Reshaping a nanobody against an HD domain-containing protein

The target is an HD domain-containing protein: MINRLHMAMIELYKGDAKRIQHFCKVHSYAKLIAQMENVDDKCLFIIETAALTHDIGIHTCEEKYGECGGKLQEKEGPAIAAGLLDRLGFDSEVSERVQYLIGHHHTYNNIDGIDYQILVEADFLVNICDDNLTKDAALKAYNNIFKTESGKKICQEMFGL

The starting nanobody, numbered sequentially like the target, is: QVQLVESGGGSVQAGGSLRLSCAASGQIEDFALLGWFRQAPGKEREGVAALDLILDFTYYADSVKGRFTVSLDNAKNTVYLQMNSLKPEDTALYYCAADDTYSFHWGSSGGYGYWGQGTQVTVSA

All structures and effects described here come from computational prediction and may not reflect real binding.

Would L55F+T101W+H105K disrupt binding of the starting nanobody, which serves as the first template?

Result: Yes, predicted binding is severely disrupted. In the template, L55 in CDR2 rests against target K140 and A141. In CDR3, T101 fits among target G70, K71, E74 and H106 and hydrogen-bonds to the K71 backbone, while H105 only grazes target D131. The candidate cannot be placed reliably on the target. Tryptophan may be too bulky for so enclosed a spot, but no single replacement can be blamed.

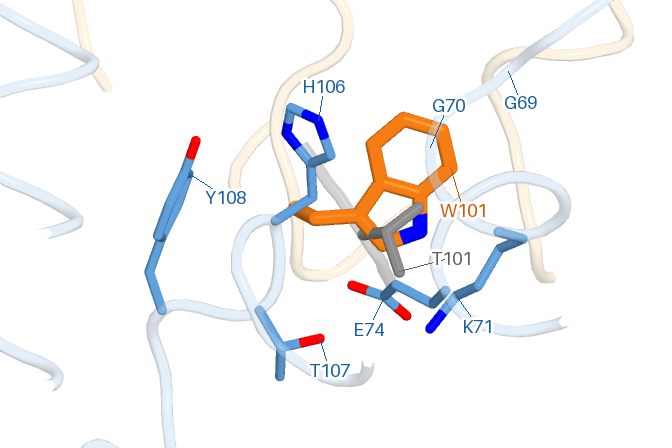
T101W is shown near target G70, K71, E74 and H106, with the old side chain gray, the new one orange and target residues blue. These views use one predicted model apiece and draw its polar contacts as dashes; some don't hold up in repeat predictions, and the text doesn't count them.

Is Y102H, in CDR3, likely to gain or lose affinity for the target?

Result: It is predicted to lose affinity. The template's Y102 hydrogen-bonds through its backbone to target H106 and lays its ring against target Y108 and F124. With histidine, no dependable binding arrangement emerges. The smaller, more polar ring may cover that aromatic patch less well in this template.

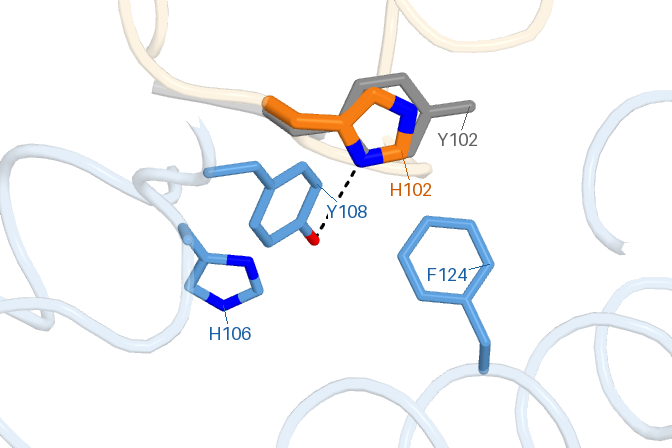
Y102H is shown with target H106, Y108 and F124.

Should I54G+D99F be considered a gain-of-binding candidate?

Result: No, it loses a great deal of predicted binding. The template's I54, in CDR2, touches target Y108 and I145, and its backbone hydrogen-bonds to target N144. D99, in CDR3, lies against target K71. Glycine removes a hydrophobic side chain and phenylalanine removes a negative charge beside a lysine. Either could explain why the model finds no convincing complex.

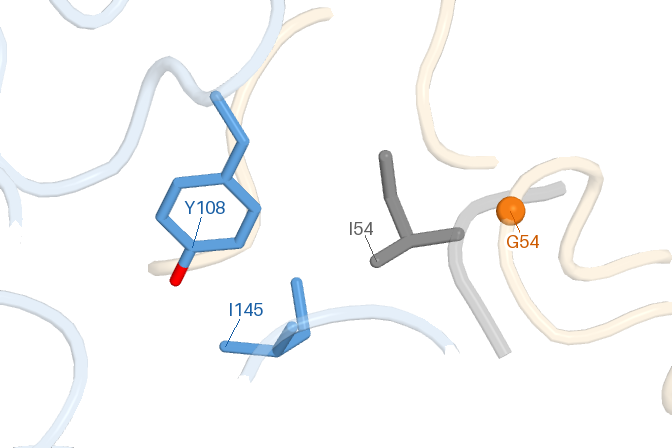
I54G is laid onto the earlier design's pose beside target Y108 and I145.

Does T101S+F104R+G111E, all in CDR3, damage binding?

Result: It does not; predicted binding improves. The smaller S101 still touches target K71 and now hydrogen-bonds to target E74 and T107. F104 lay against target F124, N127 and D131, whereas R104 forms a salt bridge with D131. G111 hardly reached target G69, but E111 hydrogen-bonds to the backbone of target G69, G70 and K71 and touches G69 and L72. A carboxylate is well suited to exposed backbone NH groups like those at the start of a helix.

Elsewhere, binder D30, I54 and D56 gain contacts with target N109, F124 and K140, respectively. Binder D100 loses its salt bridge to K71, L55 leaves K140, and Y102 gives up a hydrogen bond to H106. The new polar pairings plausibly outweigh these losses, though the credit cannot be divided. This candidate becomes the template.

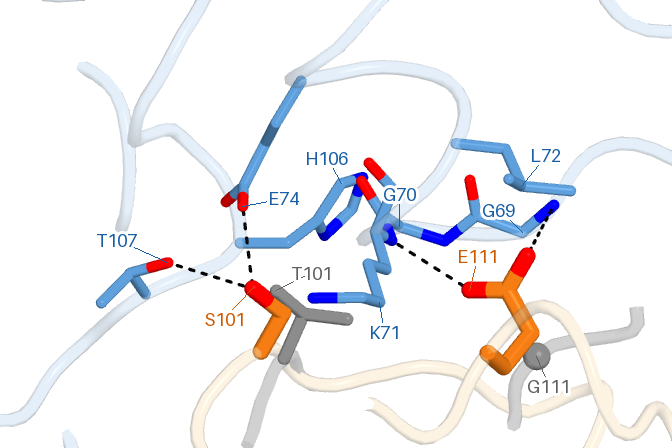
T101S and G111E are shown with target G69, G70, K71, E74 and T107.

Does G110L, in CDR3, bring about stronger binding than the template's?

Result: Yes, stronger binding is predicted. Glycine only brushes target E67, K71 and L72, while leucine settles against target Y65 and L72. Covering these nonpolar side chains probably accounts for the gain, even though binder Y102 loses contact with target F124 and binder E111 with target L72. G110L joins the template.

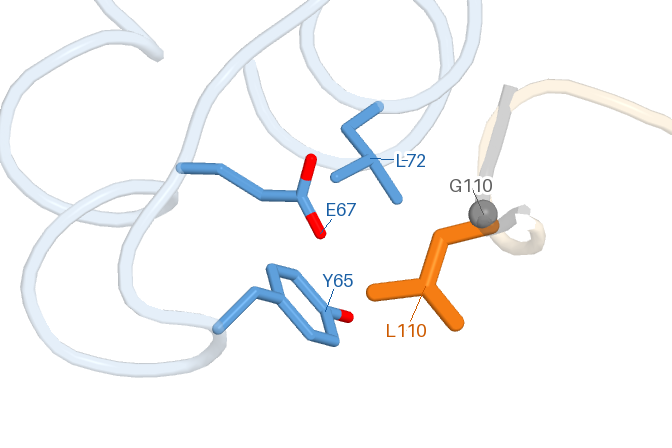
G110L is shown with target Y65, E67 and L72.

Would E111R disrupt binding to the target?

Result: Yes, the model predicts a severe loss. The template's E111 hydrogen-bonds to the backbone of target G69, G70 and K71, and the arginine candidate has no trustworthy placement. Arginine cannot accept hydrogen bonds from backbone NH groups and brings a positive charge close to K71, which suggests that this spot prefers an acidic side chain.

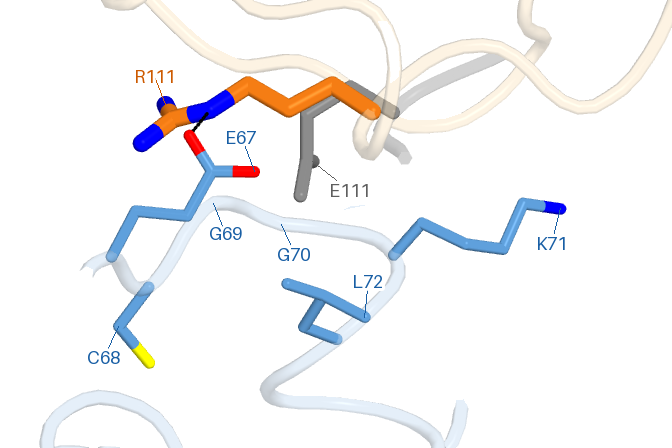
E111R is shown with target G69, G70, K71 and their neighbors.

Is A32Q+D100E+Y102H likely to gain or lose affinity?

Result: Likely neither; predicted affinity holds about level. In CDR1, A32 has no lasting contact, whereas Q32 hydrogen-bonds to the backbone of target H106 and Y108 and leans on Y108. E100, like D100, merely skims target H106, T107 and N109. H102 keeps the tyrosine's backbone bond to H106 and its contact with Y108. However, binder S101 loses its hydrogen bonds to target E74 and T107, so gains and losses may cancel. The template is unchanged.

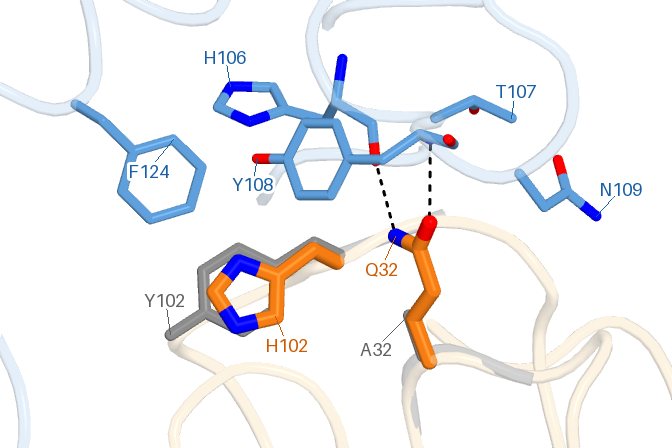
Y102H and A32Q are shown with target H106, T107, Y108 and F124.

Should S101W be considered a gain-of-binding candidate?

Result: No, its predicted binding falls sharply. The template's S101 sits against target K71 and hydrogen-bonds to target E74 and T107, and with tryptophan the model cannot settle on a complex. This time tryptophan is the only replacement, supporting the inference that a site which accommodates threonine or serine has no room for a large ring.

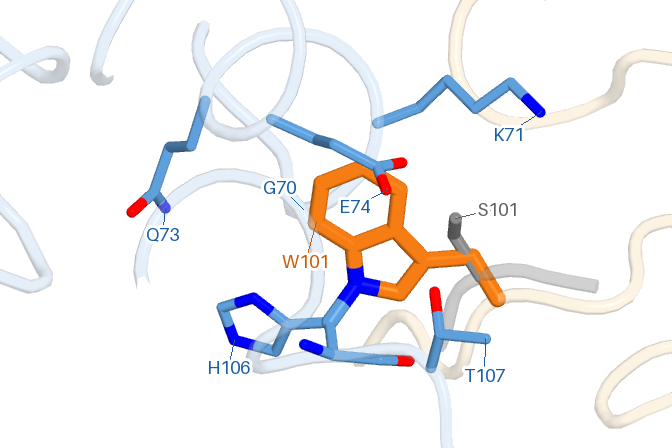
S101W is shown among target K71, E74, H106 and T107.

Does L55D damage binding to the target?

Result: It does; predicted binding suffers badly. The template's L55 touches target A141, while aspartate touches target A137 instead. Binder F57 loses its contact with target L133, although binder I54 picks up A141 and Y102 regains target F124. A short, charged side chain seems a poor match for this largely nonpolar surface, and the template keeps its leucine.

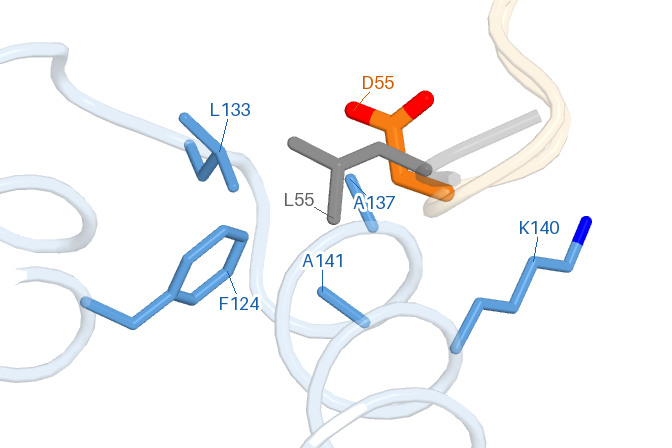
L55D is shown with target L133, A137, K140 and A141.

Does L55P+R104Y+Y112E bind more strongly than the template?

Result: No, binding is expected to weaken greatly, and no credible complex is found. Proline replaces the leucine on target A141 and may distort CDR2. Tyrosine cannot reproduce the salt bridge from R104 to target D131. Y112, in CDR3, scarcely meets target K71, so the effect of glutamate there is hard to judge. The individual contributions remain unknown.

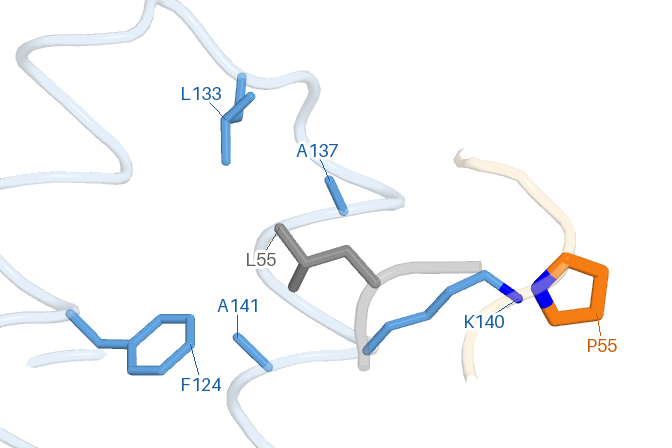
L55P is laid onto the earlier design's pose near target L133, A137 and A141.

Would L55A+R104F+E111M disrupt binding to the target?

Result: Yes, a severe disruption is predicted, with no reliable placement of the nanobody. Alanine shortens the side chain facing target A141, phenylalanine removes the charge paired with target D131, and methionine lacks the carboxylate that binds the backbone of target G69 to K71. Any of these could contribute.

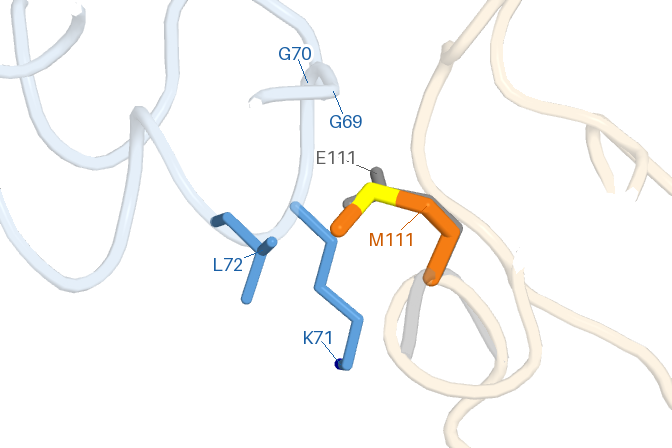
E111M is laid onto the earlier design's pose beside target G69, G70, K71 and L72.

Is L55A on its own likely to gain or lose affinity?

Result: It is predicted to lose a great deal. Alanine gives up the leucine's contact with target A141 and only grazes target A137 and K140. As with L55D, binder F57 leaves target L133, while binder I54 and Y102 gain target A141 and F124. Since a neutral replacement also fares badly, charge alone cannot explain the pattern. Leucine's nonpolar bulk probably matters, perhaps partly by holding F57 in place.

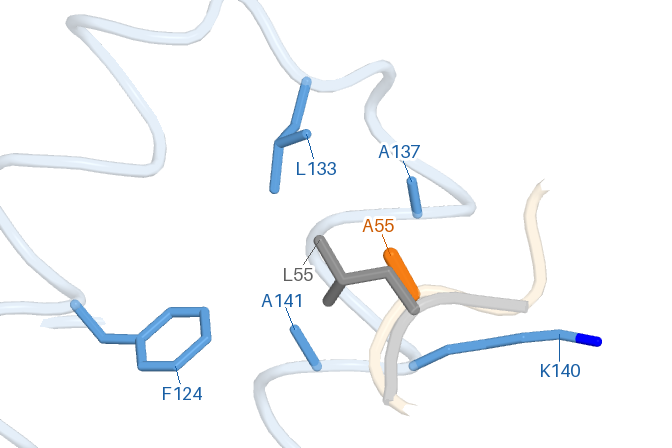
L55A is shown with target L133, A137, K140 and A141.

Should D100E+Y102H be considered a gain-of-binding candidate?

Result: Yes, it gains predicted binding. D100 only skims the target, but the longer E100 reaches target N109 with a hydrogen bond. H102 preserves the backbone bond to target H106 and the contact with target Y108. The new bond is a plausible cause, though neither replacement is tested alone on this template. Y102H was unfavorable in the starting nanobody, where the tyrosine also touched target F124, so its effect may depend on context.

The same pair brought no gain alongside A32Q. That glutamine thus appears to cancel the benefit, perhaps by disturbing the bonds of binder E100 and S101. D100E+Y102H enters the template.

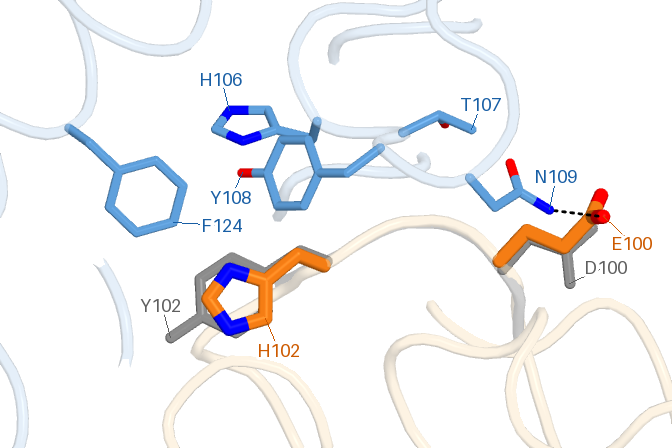
Y102H and D100E are shown with target H106, Y108, N109 and F124.

Does D99Q+H105R+L110K damage binding to the target?

Result: It does; predicted binding suffers. Q99 still touches target K71 but lacks the salt bridge that D99 makes in this template. R105 keeps the histidine's contacts with target C68 and G69 and adds a salt bridge to target E67. K110 keeps the leucine's contacts with target Y65 and L72, also pairs with E67, and bonds through its backbone to K71. Among other shifts, binder R104 and E111 lose close contact with target D131 and K71, respectively.

The contacts do not clearly explain the decline. Two positive charges sharing one glutamate may be poor compensation for a lost salt bridge and a less hydrophobic position 110. The template stays as it is.

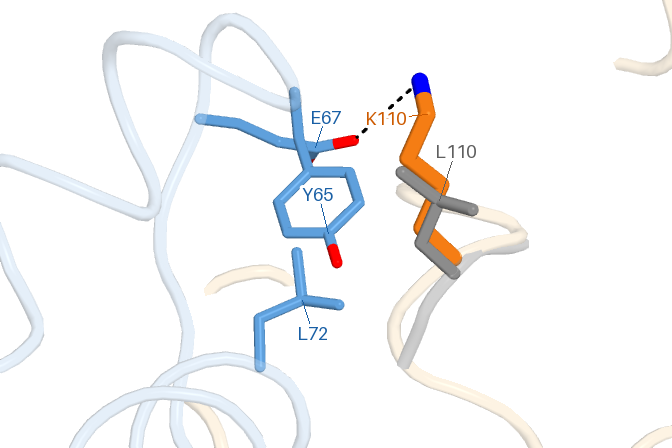
L110K is shown with target Y65, E67 and L72.

Does D30N, in CDR1, bring about stronger binding than the template's?

Result: No; predicted binding roughly matches it. Both residues hydrogen-bond to target N109 through their backbone, and asparagine adds some contact with that residue. A backbone bond needs no side-chain charge, which probably explains the tolerance. The template retains D30.

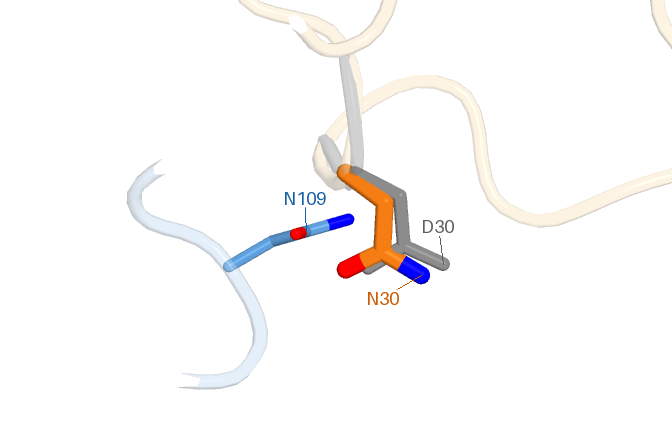
D30N is shown with target N109.

The best design overall carries D100E+T101S+Y102H+F104R+G110L+G111E. It has a confidently modelled interface and is predicted to bind far better than the starting nanobody.

Its sequence is: QVQLVESGGGSVQAGGSLRLSCAASGQIEDFALLGWFRQAPGKEREGVAALDLILDFTYYADSVKGRFTVSLDNAKNTVYLQMNSLKPEDTALYYCAADESHSRHWGSSLEYGYWGQGTQVTVSA

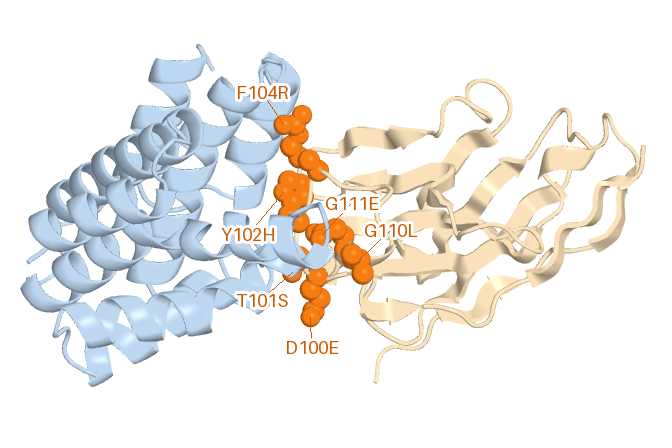
The final complex is shown with the target pale blue, the binder pale orange and the side chains that differ from the start as orange spheres.

Against this target, the predictions favor hydrophobic contacts on either side of a mostly polar CDR3 interface. In CDR2, binder I54 covers target Y108, F124 and I145, L55 meets A141, and F57 meets L133 and A137, with D56 pairing with target K140 nearby. In CDR3, leucine at 110 covers target Y65 and L72. The best supported polar preferences are a small hydroxyl side chain at binder 101, near target E74 and T107, and glutamate at 111 for the backbone of target G70 and K71. The favored design also has aspartate at 99 for target K71, glutamate at 100 for N109, a ring at 102 against Y108 and arginine at 104 for D131, although these are less cleanly tested.

The predictions argue against shortening L55, putting tryptophan at 101 or reversing the charge at 111. They also give no reason to add glutamine at 32 or to crowd positive charges around target E67, since a new contact helps little if established ones are lost.